# Designing a minibinder for maleylpyruvate isomerase

The target is a bacterial maleylpyruvate isomerase, an enzyme that converts maleylpyruvate to fumarylpyruvate. Its site is a patch of helices and loops, where charged side chains mix with hydrophobic and small polar ones.

Target sequence: MRLFAYFRSSTSYRVRIALNLKGLEYDIVPVNLRTSEQSAAEFTARNPFGGVPMLEADGRDRAQSMAILEWLDEAYPEPALLPSGIEDRYTVRELTYAIATEIHALNNLQVLKHLRGAMGHSEAETDEWYRHWLARTLDPVETRLAQLGTGDFLMDGRPGLFEVVLLPQLFNARKLDFDLSRHPHLTRIEAACLALPAFQRAHPDNQPDTPQ

The starting binder has 68 residues and three helices: GREERRRRNREQAYAFFRQMFAAEPELYPAPGTPEDRERIEAMVEDAVDAMDERGMTLDEFLDRFYTA

Computed backbone of the complex, before any changes:
Amino acid sequence: MRLFAYFRSSTSYRVRIALNLKGLEYDIVPVNLRTSEQSAAEFTARNPFGGVPMLEADGRDRAQSMAILEWLDEAYPEPALLPSGIEDRYTVRELTYAIATEIHALNNLQVLKHLRGAMGHSEAETDEWYRHWLARTLDPVETRLAQLGTGDFLMDGRPGLFEVVLLPQLFNARKLDFDLSRHPHLTRIEAACLALPAFQRAHPDNQPDTPQ
Amino acid sequence: GREERRRRNREQAYAFFRQMFAAEPELYPAPGTPEDRERIEAMVEDAVDAMDERGMTLDEFLDRFYTA
Repeated sequence: MRLFAYFRSSTSYRVRIALNLKGLEYDIVPVNLRTSEQSAAEFTARNPFGGVPMLEADGRDRAQSMAILEWLDEAYPEPALLPSGIEDRYTVRELTYAIATEIHALNNLQVLKHLRGAMGHSEAETDEWYRHWLARTLDPVETRLAQLGTGDFLMDGRPGLFEVVLLPQLFNARKLDFDLSRHPHLTRIEAACLALPAFQRAHPDNQPDTPQ
Repeated sequence: GREERRRRNREQAYAFFRQMFAAEPELYPAPGTPEDRERIEAMVEDAVDAMDERGMTLDEFLDRFYTA
């Protein structure tokens, strides 16, 4: 497998965590977002979405991190990223897709560039936008985790799809100095995940293209 | 010192935004127009102010909103 990725891309970070949790071997192919390599004709010919991650696996170029994560769990079912029961699977997906669709969909690279560039909003206004949508979803996710009485992971005894999507989002939150003191369930889960080799090896500081 | 660092940050930020708009033209009108220069310069001043206020490097600044 080859993962076309950027070390700082939160959605690339999701796929690195999942590949590591599945014990799958892969090579990193750097795509430099600083120089807009994701927009180059050679890359967009393979991925018309013009973004990372792109997973080259089983004779296909696979885009969209959530589709990649679901495909990995189906193609390589052990260890599972989702629990077995329909209601438990719903609970994991509910919290996972809240982050993916209510935070990242509004706070992704292209949205932020559009706010700053095409719309002409200031750095301070863009920062306020990011923080607003971050809090609007992390607050109810924290409430739901408290109601569920979760331990170190949403699933019993191991990380799953929620942690795979959560950890990259929390990394971005901390880059903004976002105050997580009111999110003890999230920070407990974060600490448990960062103690695991799969998450450590996936960390943005540990990639071939990480600046030295 | 500080003024020299601010001048270097301004030049590097301008180069980044100009390259970004050239590579992603849907984000801004064609580069090199008078309107384009004025807008890039406004973004640069705003970026450099944010870097100075927060004690960031250019790399840290770009990795908040432009490469993450």

All structures and outcomes here are computed, with no laboratory measurement behind them. Each round edits the template, the best binder so far, and is compared with it. Edited positions always belong to the binder.

## Helix 2 and the target's R116 to E123 stretch

Round 1. Does A50->M, in helix 2, damage binding?

Result: It doesn't; predicted binding is stable, and the template stays. Alanine and methionine both rest against target E123, so the extra length seems to add little.

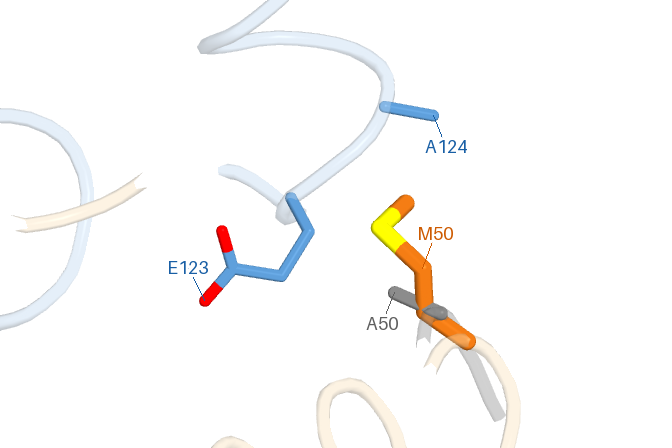
A50->M beside target E123 and A124, with the old side chain gray, the new one orange and target residues blue. Here and below, any dashes link polar atoms that lie close in one sampled model; some don't hold up in repeat predictions, and the text doesn't count them.

Round 2. With E24->K, R39->K, D46->E and A50->S together, is the binder expected to keep, gain or lose binding?

Result: Likely to lose a great deal, so the edits are dropped. The pose shifts. Loop position 24 gives up its salt bridge to target K113 and hydrogen bonds to S36 and Q110. In helix 2, position 39 releases the backbone of target G117 and A118, while 46 and 50 slip from target E123. No single edit can be blamed.

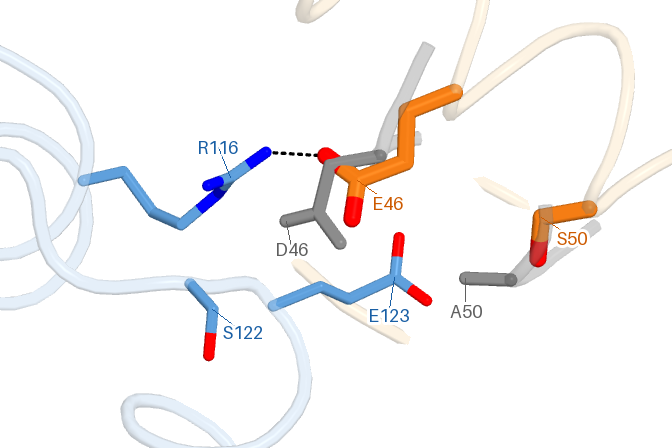
D46->E and A50->S near target R116, S122 and E123.

Round 3. How would you rate D46->E alone: helps, hurts or neutral?

Result: It hurts predicted binding and is dropped. Glutamate keeps aspartate's contacts, including the salt bridge to target R116, but binder F21 and M43 lose their packing on target G117. The extra carbon may push the neighboring surfaces apart.

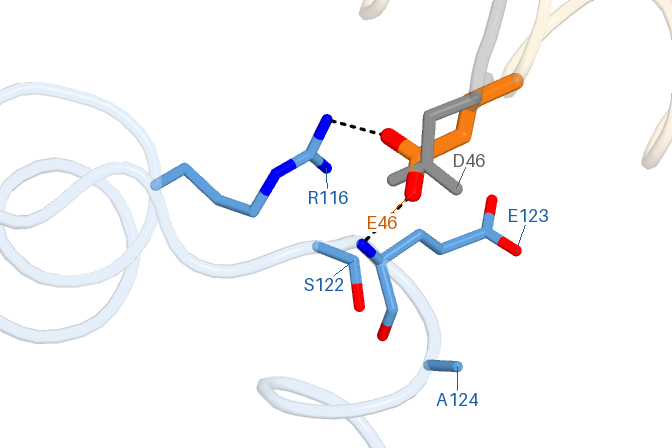
D46->E with target R116, S122, E123 and A124.

## The outer helices and the tail

Round 4. Does Y66->Q, in helix 3, damage binding?

Result: It doesn't; modelled binding holds level, and the template keeps tyrosine. In this pose the ring only grazes target L109 and K113, so there is probably little to lose. Glutamine instead lies against target R8, with a backbone hydrogen bond.

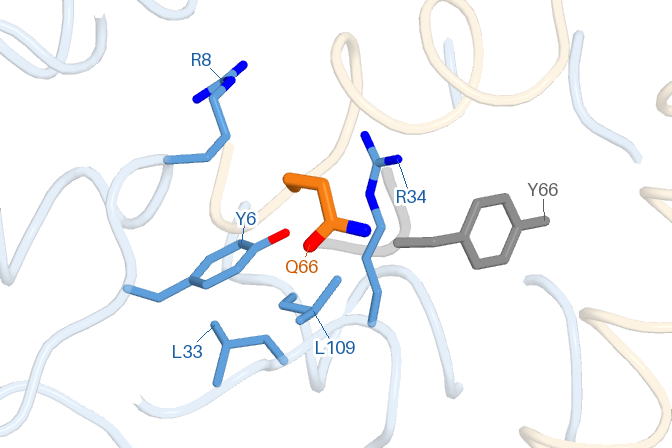
Y66->Q near target R8, L33, R34 and L109, with the old binder laid onto the new pose.

Round 5. Should F16->Q, in helix 1, keep, gain or lose binding?

Result: It is predicted to lose binding and is set aside. Phenylalanine lies against target R34, whereas glutamine hydrogen-bonds to that residue's backbone. Binder M20, F21 and M43 also lose packing. A nonpolar surface seems to suit arginine's long side chain better.

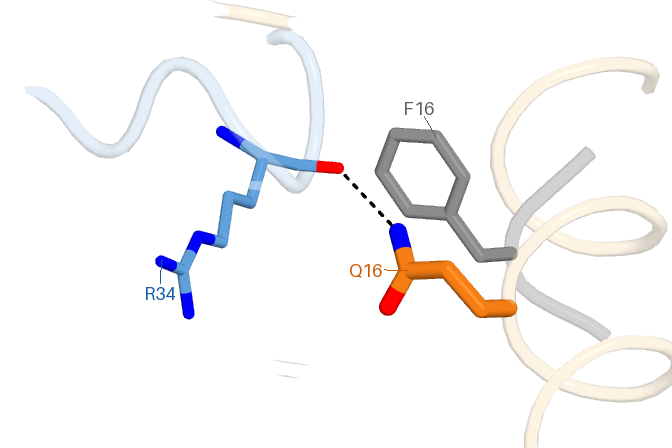
F16->Q beside target R34.

Round 6. Does A68->F, at the tail's tip, help, hurt or do neither?

Result: It hurts in the prediction, so alanine stays. The backbone hydrogen bond with target S10 survives and the ring reaches target L109, but binder D59 and D63 each lose a bond to target R34. Fitting the ring may displace helix 3.

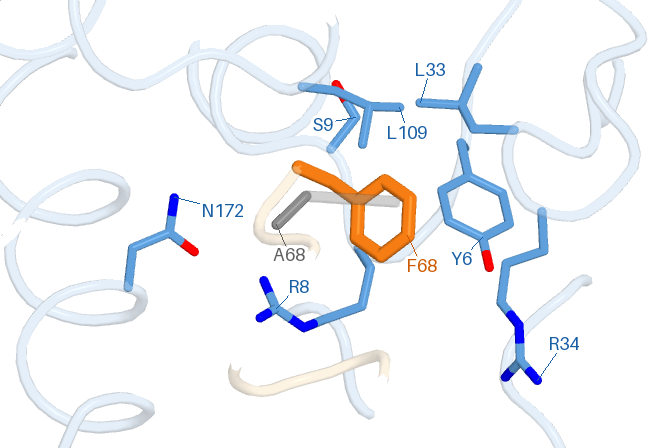
A68->F among target R8, S9, L33, R34, L109 and N172.

## The edge from target Q110 to A118

Round 7. Does R39->E, in helix 2, damage binding?

Result: It does; predicted binding suffers, and the edit is dropped. Arginine hydrogen-bonds to the backbone of target G117 and A118, while glutamate makes no lasting contact. Backbone carbonyls need a donor, which glutamate lacks. Lysine also lost these bonds in round 2, suggesting that arginine's reach and shape matter.

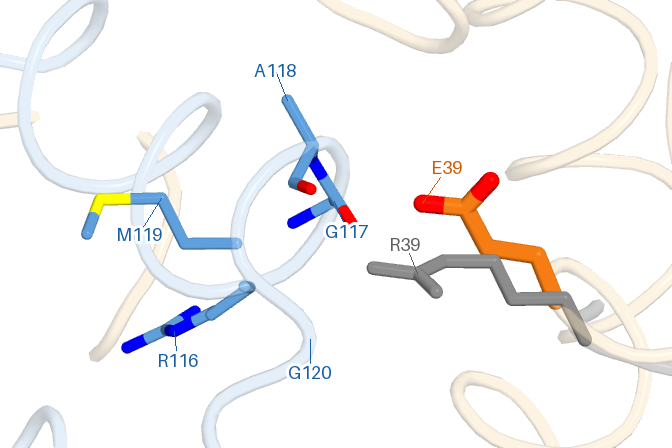
R39->E beside the target stretch from R116 to G120.

Round 8. Is the loop variant E26->Y expected to keep, gain or lose binding?

Result: Likely to keep it, leaving the template unchanged. Glutamate only brushes target Q110 and tyrosine finds no stable partner, so this position seems to contribute little here.

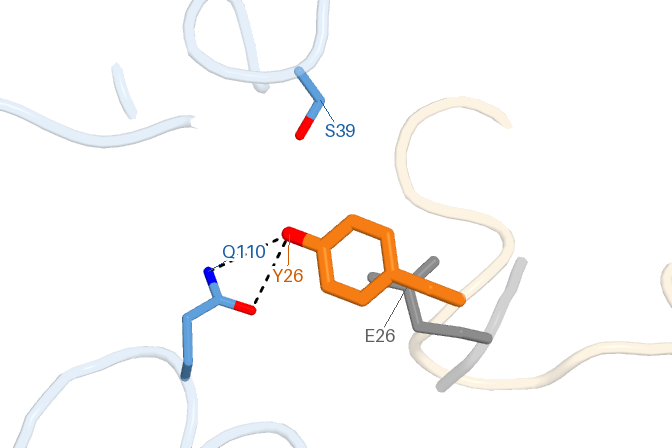
E26->Y near target S39 and Q110.

Round 9. How would you rate N9->L, L27->Y, Y28->P and P29->F together: helps, hurts or neutral?

Result: The set helps predicted binding and becomes the template. Loop residue L27 had touched target K113 and shared a backbone hydrogen bond with A118. Now Y27 rests on target G117, and position 28, previously unengaged, on target A118. Such small target residues leave room for rings, and proline may stiffen the loop. Positions 9 and 29 stay clear of the target, though no edit's share is isolated.

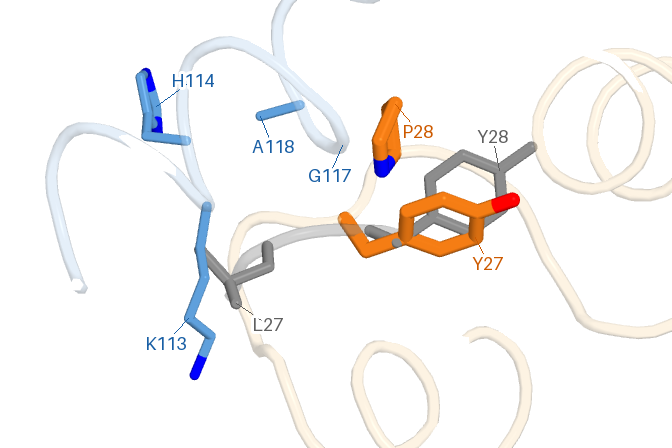
L27->Y and Y28->P with target K113, H114, G117 and A118.

## Across the helices and connecting loops

Round 10. Do F16->L, D63->S, R64->S and A68->V together damage binding?

Result: They do; modelled binding suffers badly, and all are dropped. In helix 3, position 63 loses salt bridges to target R8, R34 and K175, and position 64 loses those to target D127 and D177. Binder L16 packs against target R34, and V68 against target L33 and L109. The missing charges are a plausible cause, but are not tested separately.

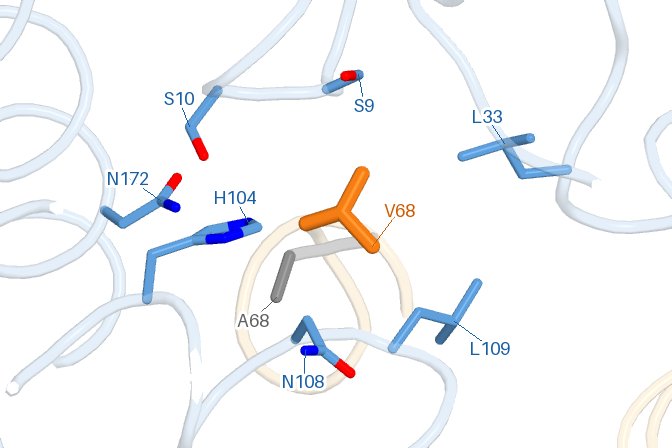
A68->V among target S9, S10, L33, N108 and L109.

Round 11. On this template, should A50->M keep, gain or lose binding?

Result: It is expected to keep it, and alanine stays. Methionine sits against target E123, which alanine now only skims. Again, bulk here brings no evident advantage.

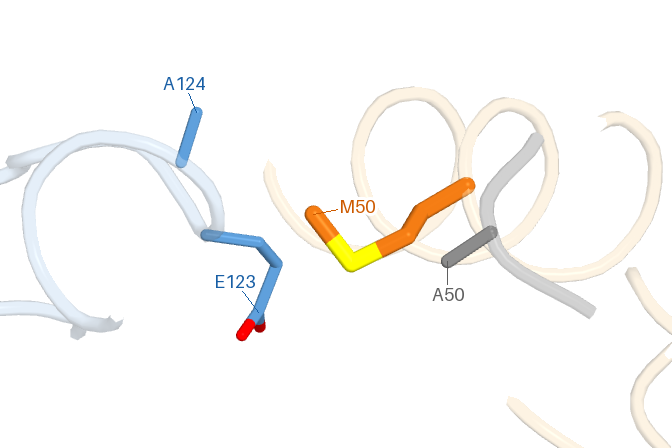
A50->M beside target E123 and A124.

Round 12. Does the loop edit T33->S help, hurt or do neither?

Result: Neither, by prediction, so the template stands. Both residues stay off the target, and removing a methyl group changes little.

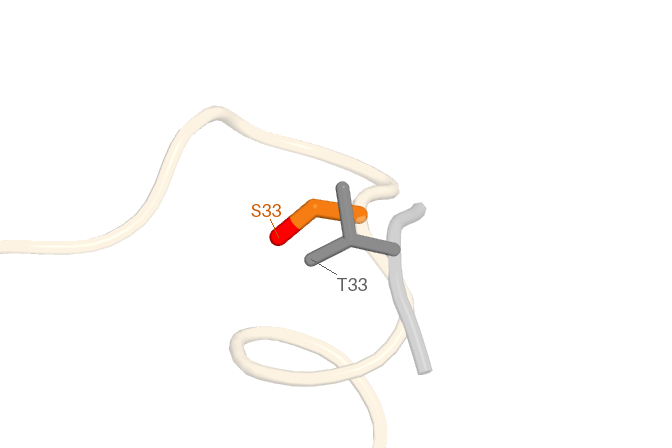
T33->S, with no target residue close enough to draw.

Round 13. Do Q19->I, P28->D, M43->A and D59->E together damage binding?

Result: They do; predicted binding falls sharply, and the set is discarded. In helix 1, position 19 trades a hydrogen bond to target R34's backbone for packing on T35. Position 28 leaves target A118, and the shortened 43 in helix 2 no longer covers target R116 and G117. In helix 3, position 59 loses its salt bridge to target R34 despite keeping its charge. Any of these could contribute.

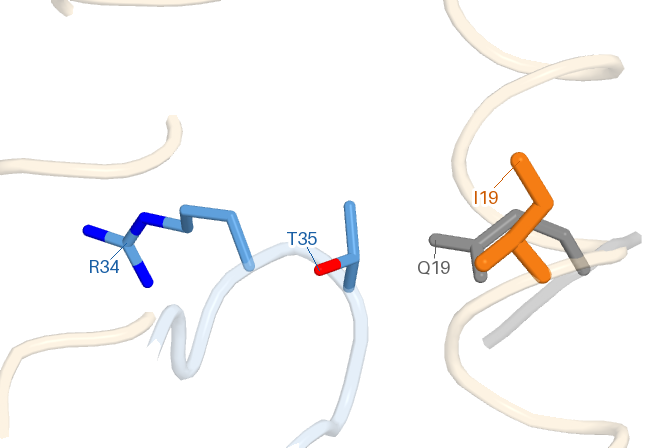
Q19->I beside target R34 and T35.

Round 14. Is D36->L, in helix 2, expected to keep, gain or lose binding?

Result: Likely to gain, and it joins the template. Neither residue engages the target, so direct contacts don't explain this. Leucine favors helices more than aspartate does and may steady the fold. Elsewhere, binder E24 gains a hydrogen bond to target S36, while binder E26 leaves target H114.

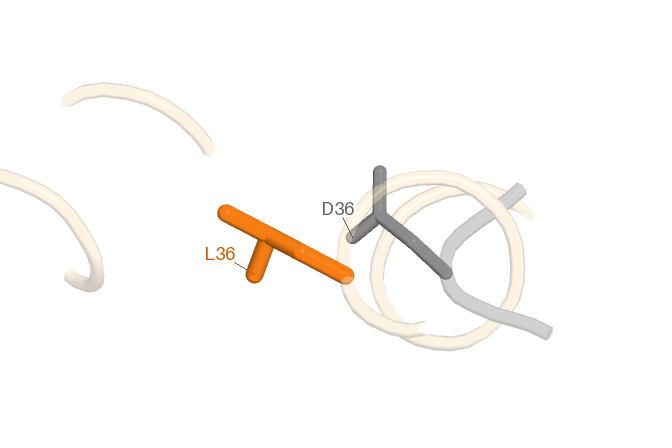
D36->L, with no target residue close enough to draw.

Round 15. How would you rate T57->D, just before helix 3: helps, hurts or neutral?

Result: It helps computed binding and is carried forward. Again, neither residue holds the target, and the cause is uncertain. Aspartate can cap the start of a helix, which might settle the binder. Binder R54 gains a salt bridge to target E123.

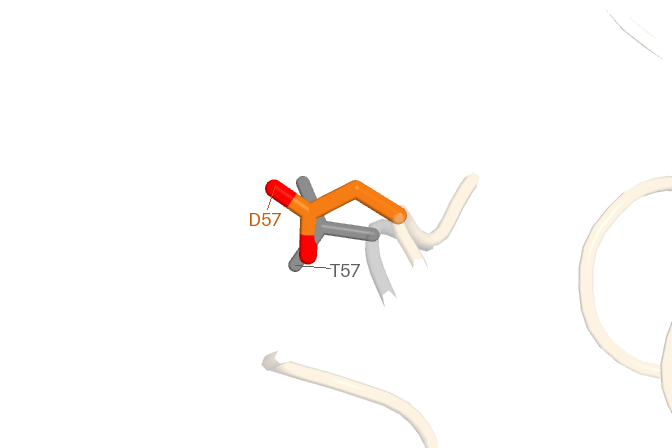
T57->D, with no target residue close enough to draw.

## The face near target S36 and K113

Round 16. Does Y66->E damage binding?

Result: It does; predicted binding suffers heavily, so tyrosine stays. In this template the ring nestles among target L33, R34, L109 and K113, hydrogen-bonding to the last. Glutamate bonds to target Y6 and R34 but abandons the other three, and binder Y27 and P28 lose their packing. Unlike in round 4, the ring has a snug seat to lose, and a charge probably suits that partly hydrophobic spot poorly.

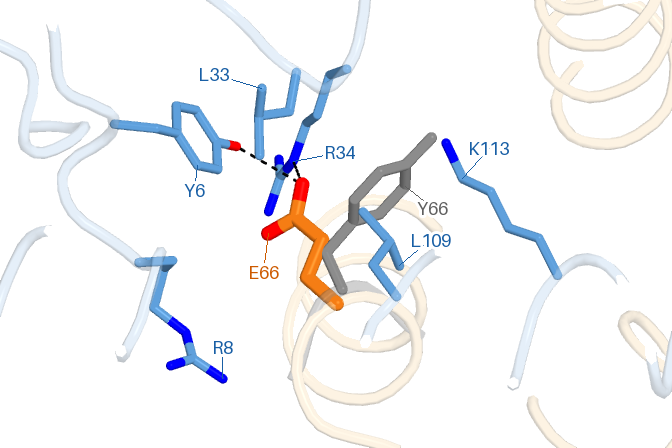
Y66->E among target Y6, L33, R34, L109 and K113.

Round 17. Should A23->H, in helix 1, keep, gain or lose binding?

Result: It is predicted to keep it, and the template is unchanged. Both residues merely skirt target S36 and S39, suggesting spare room at this rim.

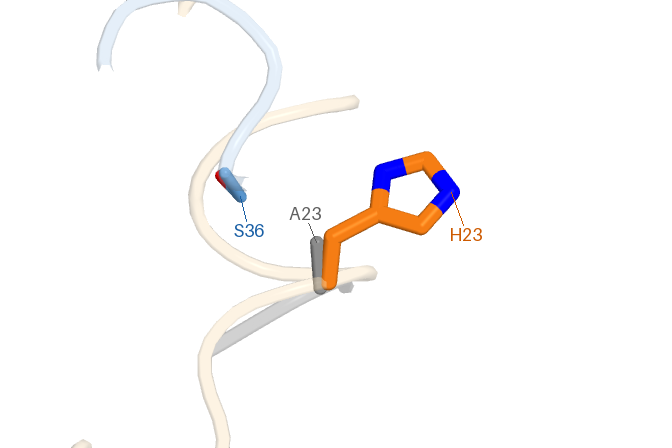
A23->H near target S36.

Round 18. Does the loop edit E24->D help, hurt or do neither?

Result: It hurts modelled binding and is dropped. Glutamate hydrogen-bonds to target S36 and forms a salt bridge with K113, whereas aspartate only grazes target Q110. The charge is the same, but the shorter chain apparently cannot reach.

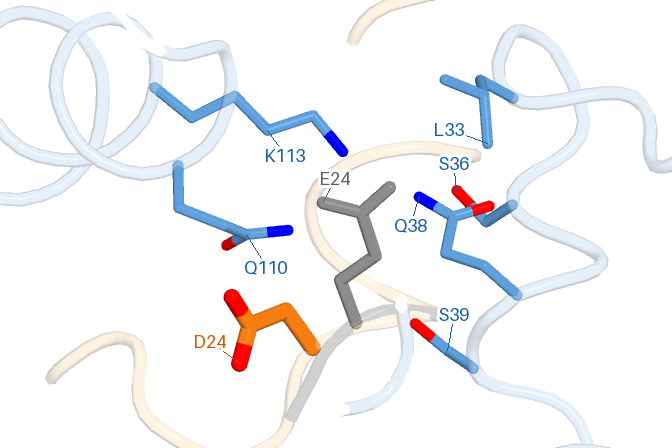
E24->D with target S36, Q110 and K113.

## What this target wants

The best design comes from round 15 and carries N9->L, L27->Y, Y28->P, P29->F, D36->L and T57->D. It is predicted to bind far better than the start, with a confidently modelled interface.

Final sequence: GREERRRRLREQAYAFFRQMFAAEPEYPFAPGTPELRERIEAMVEDAVDAMDERGMDLDEFLDRFYTA

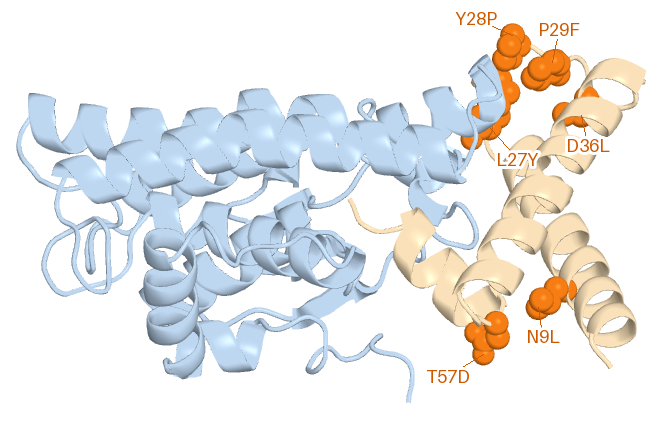
The final complex, with the target pale blue, the binder pale orange and side chains that differ from the start as orange spheres.

The predictions favor polar side chains of the right length: binder E24 for target S36 and K113, binder D46 for target R116, and binder R39 for the backbone at target G117 and A118. They also favor keeping binder D59, D63 and R64 opposite the target's charges, though these were changed only in groups.

For packing, they favor binder F16 on target R34 and binder Y66 among target L33, L109 and K113. Binder Y27, P28 and M43 cover target G117 and A118, again with support only from combined edits. Away from the interface, binder L36 and D57 each improve predicted binding.

The predictions argue against swapping the acids at binder positions 24 and 46, putting glutamate at 39 or 66 or glutamine at 16, and placing a bulky ring at 68.